Target, 8-oxo-dGTP diphosphatase from Spirochaetota: MIKVAAAVIENRNGRILIARRKADISLGGYWEFPGGKIEDGETPAECAVRELREEMNVRIDTGDIIAETVYDYGDKVVNLIAVRAILLDGNLHLRYHDEIRWVSIHEMDDFLFAPADEAIIEKIRQDSRNTESTNS

Starting nanobody, numbered sequentially along the chain: EVQLVESGGGVVQPGGSLRLSCAASGSIFSLNDLAWYRQAPGKQRELVALISSKRKTASADSVKGRFTISRVNAKDTVYLQMNSLRPEDTALYYCYMLSVRNRRVSKYWGQGTLVTVSS

Here is the predicted structure of the unmutated complex.
Amino acid sequence: MIKVAAAVIENRNGRILIARRKADISLGGYWEFPGGKIEDGETPAECAVRELREEMNVRIDTGDIIAETVYDYGDKVVNLIAVRAILLDGNLHLRYHDEIRWVSIHEMDDFLFAPADEAIIEKIRQDSRNTESTNS
Amino acid sequence: EVQLVESGGGVVQPGGSLRLSCAASGSIFSLNDLAWYRQAPGKQRELVALISSKRKTASADSVKGRFTISRVNAKDTVYLQMNSLRPEDTALYYCYMLSVRNRRVSKYWGQGTLVTVSS
């Protein structure tokens, strides 16, 4: 099993950064939350910080883990751990992605996400509705 | 056994049209995402267009407005309508199917159908 951190990065308007995988890599053309493989001794938050620096040349500040799911991709079983974050600074430099967008959670229905990322989106939507209902 | 069989490739002049078809078997077609990829000589395979089981579509920027993906679930078939063809569209076109079941992702490829756009 491979543990992967994904950064759910919000801006001031509550819009979330999503990125389209380059057409010529695995799951090319699918959208995802950026991130990467968690290394030994690394927390999901630390991984998200490192991967965004390495892959996109940006700095982020992280918050809570907001969702987690497990998918079997055939040659690998992936545990995807989504970490809330905000963008601090940097000039986006796309190495493994060919496009980025800042989108609301509702706009994500217009995008074709990788299977594990789709499950994360569904969990985020569920928790938003349930949080208003159940925490009162 | 899952099989994907493409057809409809051929030689066409610039500005022309072709319609590619891909017949699938060995899986529950309506539950799967379908796509067309292409590979030109000396280049990496790239996504052309994708249609999900929930009817969401996406296409490469280079083909937007010219290519349309569609599916007919009753025929287990996905189509690519290619209009206003250009020499740079010359490639081997592959049918692709992504199946997700019990959190397991399976990926299937057809053998490809050749499209040549030349005057």
């Amino acid at each position: 099993m491979i543990k992967v951190a994904a950064a759910v990065i919000e801006n001031r308007n509550g819009r979330i950064l999503i990125a389209r995988r380059k057409a010529d890599i695995s799951l090319g053309g699918y959208w995802e939350f950026p991130g990467g493989k968690i290394e030994d001794g690394e927390t999901p938050a630390e991984c998200a910080v490192r991967e965004l620096r390495e892959e996109m040349n940006v700095r982020i500040d992280t918050g809570d883990i907001i969702a987690e799911t497990v998918y079997d991709y055939g040659d690998k079983v992936v545990n995807l751990i989504a970490v809330r974050a905000i963008l601090l600074d940097g000039n986006l430099h796309l190495r493994y992605h060919d496009e980025i967008r800042w989108v609301s959670i509702h706009e994500m229905d217009d995008f074709l996400f990788a299977p594990a990322d789709e499950a994360i989106i569904e969990k985020i939507r569920q928790d938003s509705r349930n949080t208003e209902s159940t925490n009162s | 056994e899952v099989q994907l069989v493409e057809s409809g490739g051929g030689v066409v002049q610039p500005g022309g049209s072709l319609r590619l078809s891909c017949a699938a078997s060995g899986s529950i077609f309506s539950l799967n995402d379908l796509a067309w990829y292409r590979q030109a000589p000396g280049k990496q395979r790239e996504l052309v267009a994708l249609i999900s089981s929930k009817r969401k579509t996406a296409s490469a920027d280079s083909v937007k407005g010219r290519f349309t993906i569609s599916r007919v679930n009753a025929k287990d078939t996905v189509y690519l309508q290619m209009n206003s063809l250009r020499p740079e569209d010359t490639a081997l076109y592959y049918c692709y199917m992504l199946s997700v079941r019990n959190r397991r992702v399976s990926k299937y490829w057809g053998q490809g159908t050749l499209v040549t756009v030349s005057s």

All structures and changes in binding described here were predicted, not measured.

## Variant 1

The binder edits L to F at position 50, K to Y at 54 and R to Y at 104 ranked far lower than the start. In CDR2, L50 had rested against target Y30 and L112, while K54 had no stable partner. R104, in CDR3, had lain against target D72. The aromatic replacements yielded no reliable pose, leaving the cause open.

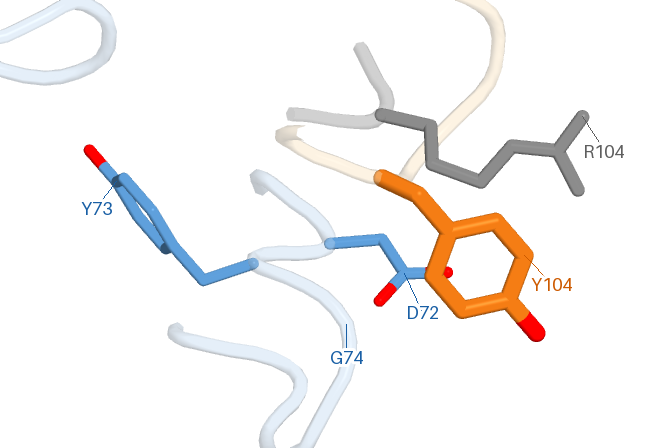
R to Y at 104, overlaid on the earlier pose near target D72, Y73 and G74, with the old side chain gray, the new one orange and the target blue. Throughout, dashed lines are the polar contacts of just the one model drawn; the text goes by what most predictions agree on, which may be fewer bonds.

## Variant 2

L to A at position 50 ranked about level with the start, which remained the running best. Alanine lost the packing on target Y30 and only grazed L112, and binder D33 lost its hydrogen bond to Y30. Meanwhile, binder L98 settled against target P115, which may have compensated. A full leucine side chain was apparently dispensable in this setting.

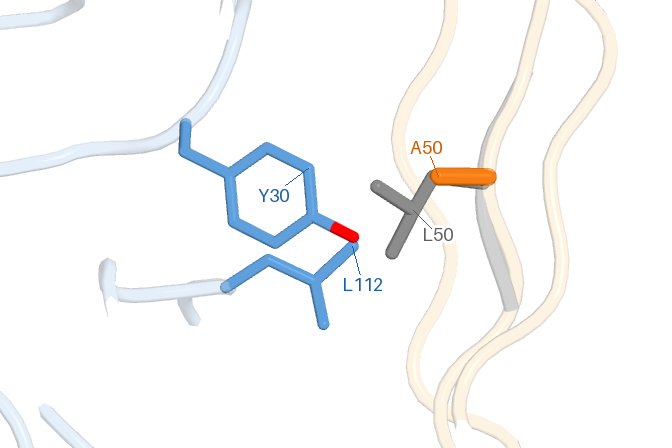
L to A at 50, with target Y30 and L112.

## Variant 3

T to I at position 57, L to W at 98 and K to S at 107 were together expected to reduce affinity sharply. T57, in CDR2, had made no lasting contact. In CDR3, L98 had brushed target L27, Y30 and P115, and K107 had hydrogen-bonded to target S26. Tryptophan may have been too bulky, but no dependable complex emerged to show it.

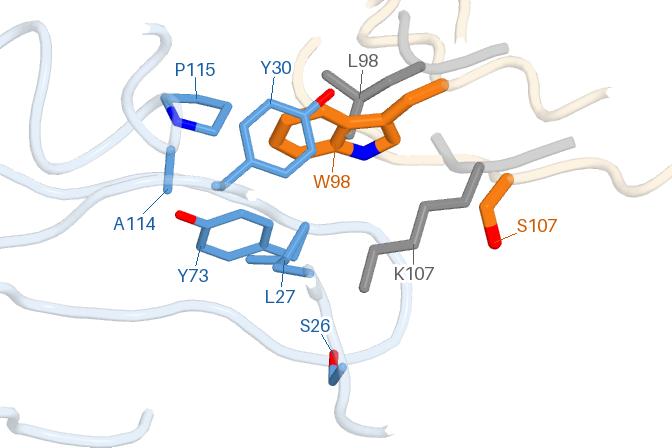
L to W at 98 and K to S at 107, with target S26, L27, Y30 and P115.

## Variant 4

A to Y at position 58 was expected to enhance affinity, and this variant became the running best. The CDR2 alanine had made no steady contact, whereas tyrosine reached target R20 and G29. An aromatic ring suits both the long arginine side chain and the exposed backbone of a glycine, so added packing probably explained the gain. Nearby, binder K54 formed a salt bridge with target E118, and binder K56 stopped packing on target D109.

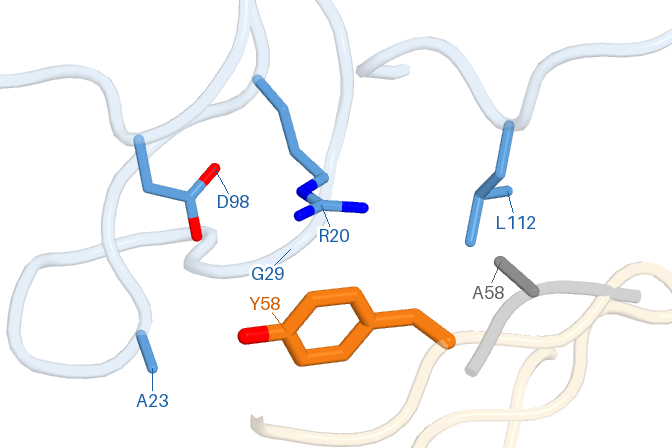
A to Y at 58, with target R20, A23 and G29.

## Variant 5

R to G at position 55, V to I at 105 and K to E at 107 ranked higher than the running best, and all were carried forward. Neither residue at 55 engaged the target. I105 kept valine's backbone hydrogen bond to target D72 and its packing on Y73 and P115, and the larger side chain also reached Y71. K107 had by then only skimmed target S26, whereas E107 hydrogen-bonded to S26 and the L27 backbone and packed on both.

Elsewhere, binder L98 gained packing on target L27 and P115, and binder Y37 bonded to the target G28 backbone. Binder S52 lost its packing on target L112, and the K54 salt bridge disappeared. The new CDR3 contacts plausibly helped, though no edit was isolated.

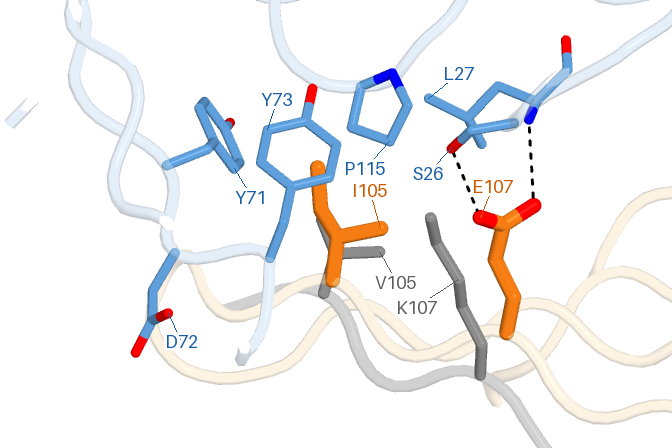
V to I at 105 and K to E at 107, with target S26, L27, Y71, Y73 and P115.

## Variant 6

S to G at position 52, R to N at 103 and I to Q at 105 were jointly expected to help, giving a new running best. Position 52 stayed at the fringe of target L112. Like arginine, N103 packed on target Y71 and paired with the D72 backbone, but it added hydrogen bonds to T69 and the V70 backbone. Q105 gave up packing on target P115 and gained a hydrogen bond to Y71, retaining the other contacts. Amides can both donate and accept hydrogen bonds, which may suit this exposed target strand, although credit belonged to the set.

Binder D33 also gained packing on target Y30, and framework L47 on target A23 and G28. Binder Y37 and K56 lost hydrogen bonds to the target backbone, and L98 left target L27.

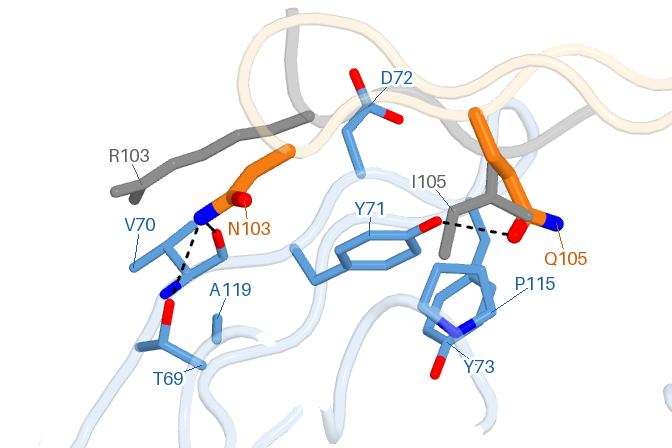
R to N at 103 and I to Q at 105, with target T69, V70, Y71, D72 and Y73.

## Variant 7

D to Y at position 33, L to V at 98 and N to P at 103 were expected to hurt badly. D33, in CDR1, had hydrogen-bonded to target Y30, and L98 had packed on Y30 and P115. Proline lacks both a backbone NH and asparagine's amide, so it may have disrupted pairing with the target strand. The pose was too uncertain to confirm this.

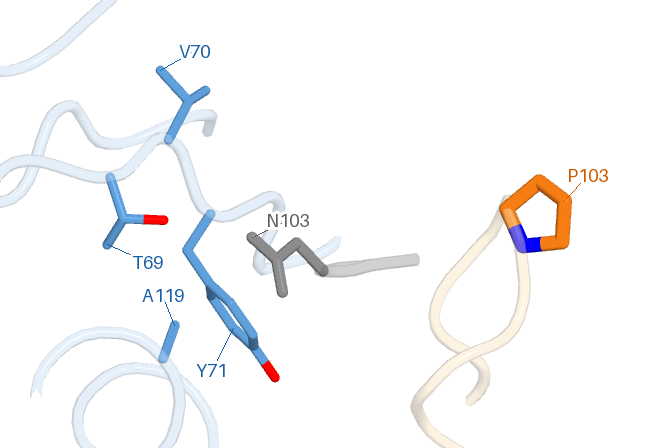
N to P at 103, overlaid on the earlier pose near target T69, V70 and Y71.

## Variant 8

With L to Q at position 50, L to R at 98 and R to N at 104, the design ranked far below the running best. No credible pose was found. The leucines had flanked target Y30, and R104 had a salt bridge to target D72 by this stage. Placing polar groups on a largely nonpolar patch while removing that charge pair could have been costly.

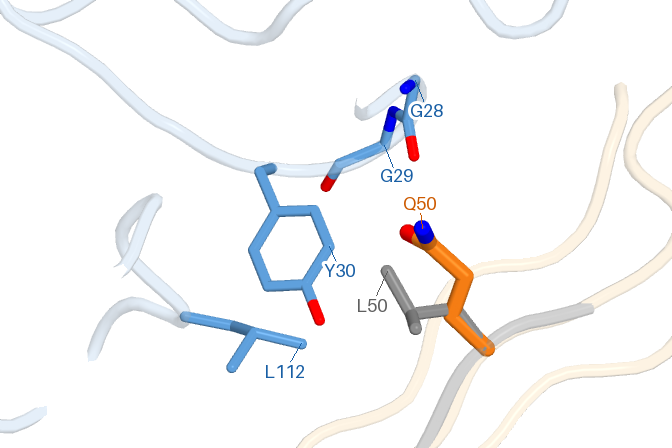
L to Q at 50, overlaid on the earlier pose near target G29, Y30 and L112.

## Variant 9

L to G at position 50, K to L at 56 and Q to F at 105 were expected to reduce affinity greatly. L50 had covered target G29, Y30 and L112, and K56 had lain against target D110. Phenylalanine could not reproduce Q105's side-chain hydrogen bond to target Y71, but valine and isoleucine had been accommodated without it. With the placement unresolved, the cause stayed unclear.

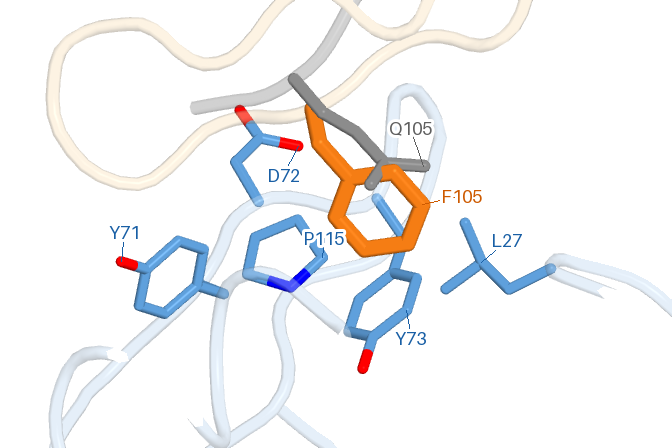
Q to F at 105, with target Y71, D72, Y73 and P115.

## Variant 10

L to P at position 50, N to L at 103 and R to L at 104 ranked much lower and gave no trustworthy pose. The leucines could supply neither N103's side-chain hydrogen bonds nor R104's salt bridge to target D72. Proline might also have distorted the binder strand facing target Y30.

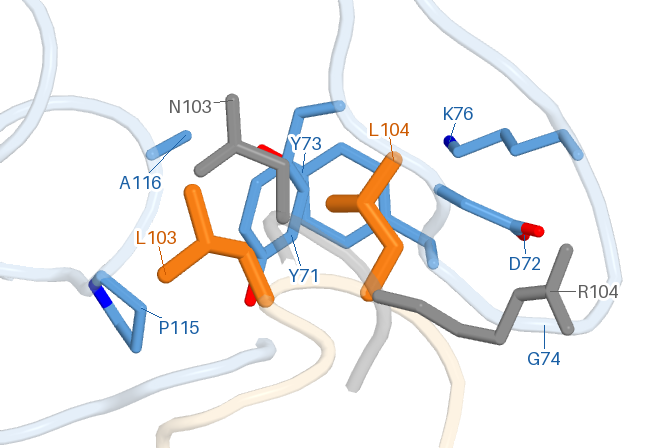
N to L at 103 and R to L at 104, overlaid on the earlier pose near target Y71, D72 and Y73.

## Variant 11

K to S at position 56, L to W at 98 and R to Q at 104 were expected to hurt severely. The edits removed positive charges beside target D110 and D72, and again put a large ring where leucine had met target Y30 and P115. Either lost attraction or crowding was plausible, since the binder could not be placed reliably.

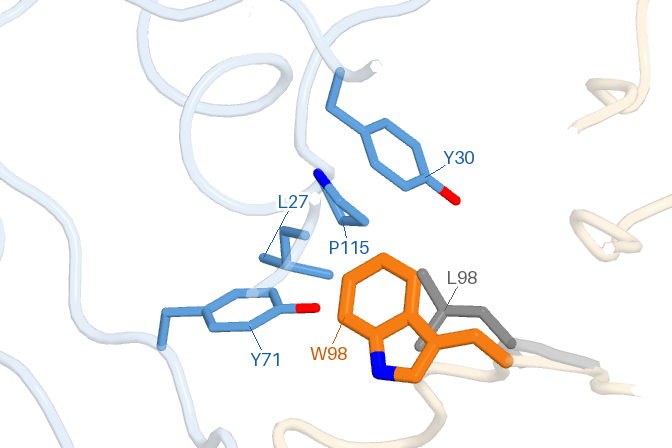
L to W at 98, overlaid on the earlier pose near target L27, Y30 and P115.

## Variant 12

The combination of G to W at position 52, N to T at 103 and R to Q at 104 ranked far lower. Glycine had made only slight contact with target L112. Threonine and glutamine kept CDR3 polar, but threonine was shorter than the residue bonding to target T69 and V70, and glutamine offered D72 no charge. Without a convincing pose, these effects could not be separated from tryptophan's bulk.

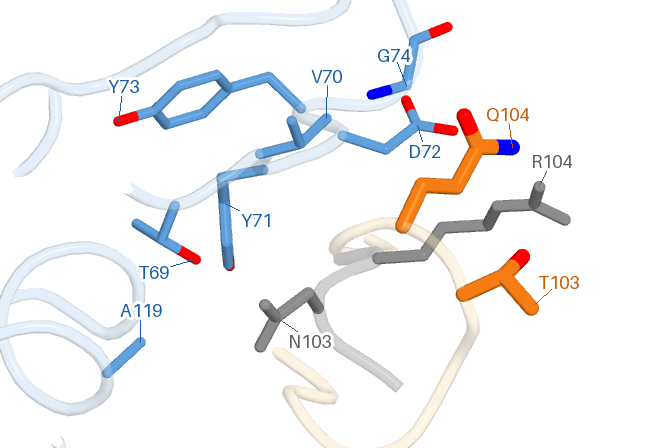
N to T at 103 and R to Q at 104, overlaid on the earlier pose near target T69, V70, Y71 and D72.

## Variant 13

A steep reduction in affinity was expected from D to Y at position 33, G to L at 52 and R to K at 104. Lysine preserved the charge facing target D72, yet no dependable pose resulted. The larger residues may have crowded target Y30 and L112, or lysine may have substituted poorly for arginine.

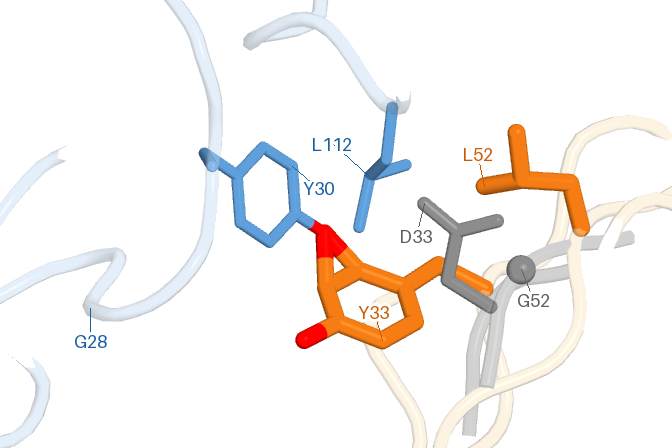
D to Y at 33 and G to L at 52, with target G28, Y30 and L112.

## Variant 14

L to I at position 50, N to M at 103 and R to H at 104 ranked far lower. I50 kept leucine's contacts with target G29, Y30 and L112. M103 retained target Y71 and the D72 backbone pairing and reached A119, but lost the hydrogen bonds to T69 and V70. H104 still packed on target D72, with a hydrogen bond replacing the salt bridge. Binder L47 also left target A23. The pattern suggested that extra nonpolar contact did not repay the lost polar interactions.

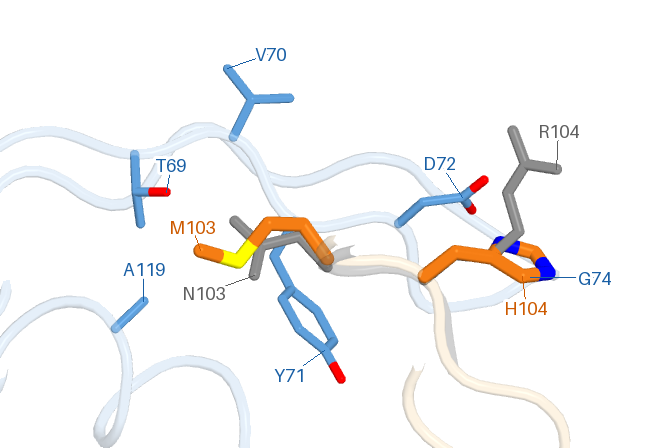
N to M at 103 and R to H at 104, with target T69, V70, Y71, D72 and A119.

## Variant 15

K to Y at position 56, Y to R at 58 and N to Y at 103 were expected to hurt considerably. The edits replaced the lysine beside target D110, the ring on target R20, A23 and G29, and the amide bonded to target T69 and V70. Arginine might have been repelled by R20, but no reliable pose supported that inference.

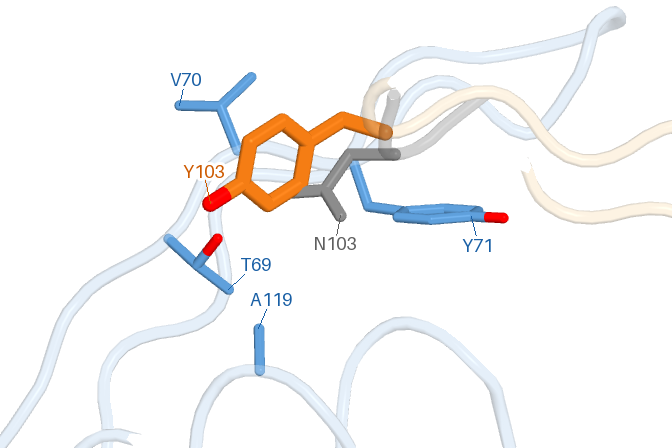
N to Y at 103, with target T69, V70 and Y71.

## What the predictions favor

Variant 6 was the best overall, ranking far above the start with a confidently modelled interface. It carried G52, G55, Y58, N103, Q105 and E107.

Its sequence: EVQLVESGGGVVQPGGSLRLSCAASGSIFSLNDLAWYRQAPGKQRELVALIGSKGKTYSADSVKGRFTISRVNAKDTVYLQMNSLRPEDTALYYCYMLSVRNNRQSEYWGQGTLVTVSS

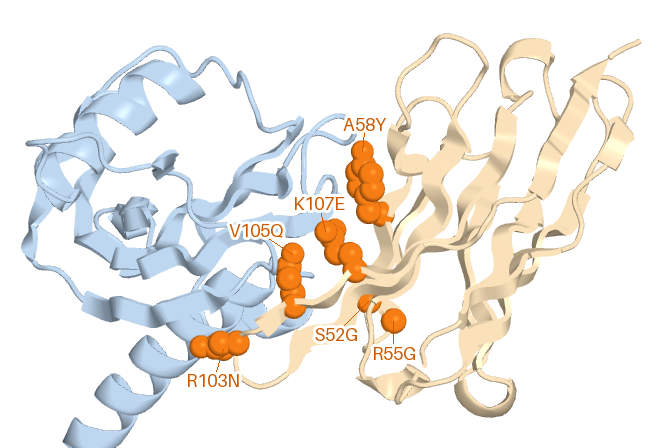
The final complex, with the target pale blue, the binder pale orange and side chains differing from the start as orange spheres.

The predictions favor a CDR3 that pairs with the target strand from T69 to D72. Binder positions 103 and 105 supplied backbone hydrogen bonds, with amide side chains adding bonds to target T69, V70 and Y71. Arginine at 104 matched target D72. Every variant replacing it ranked far lower, though each carried other edits.

They also favor moderate-sized nonpolar residues at binder 47, 50, 98 and 100, covering target A23, G28 to Y30, Y71, L112 and P115, although alanine at 50 was tolerated early on. Binder D33 provided a hydrogen bond to target Y30, and K56 lay against target D110. Tyrosine at binder 58, against target R20 and G29, was the only edit shown to improve the ranking by itself.

On the weaker evidence of combined edits, the predictions argue against bulky residues at binder 33, 52 and 98, proline at 50 or 103, and trading the polar groups at 103 and 104 for hydrophobic ones.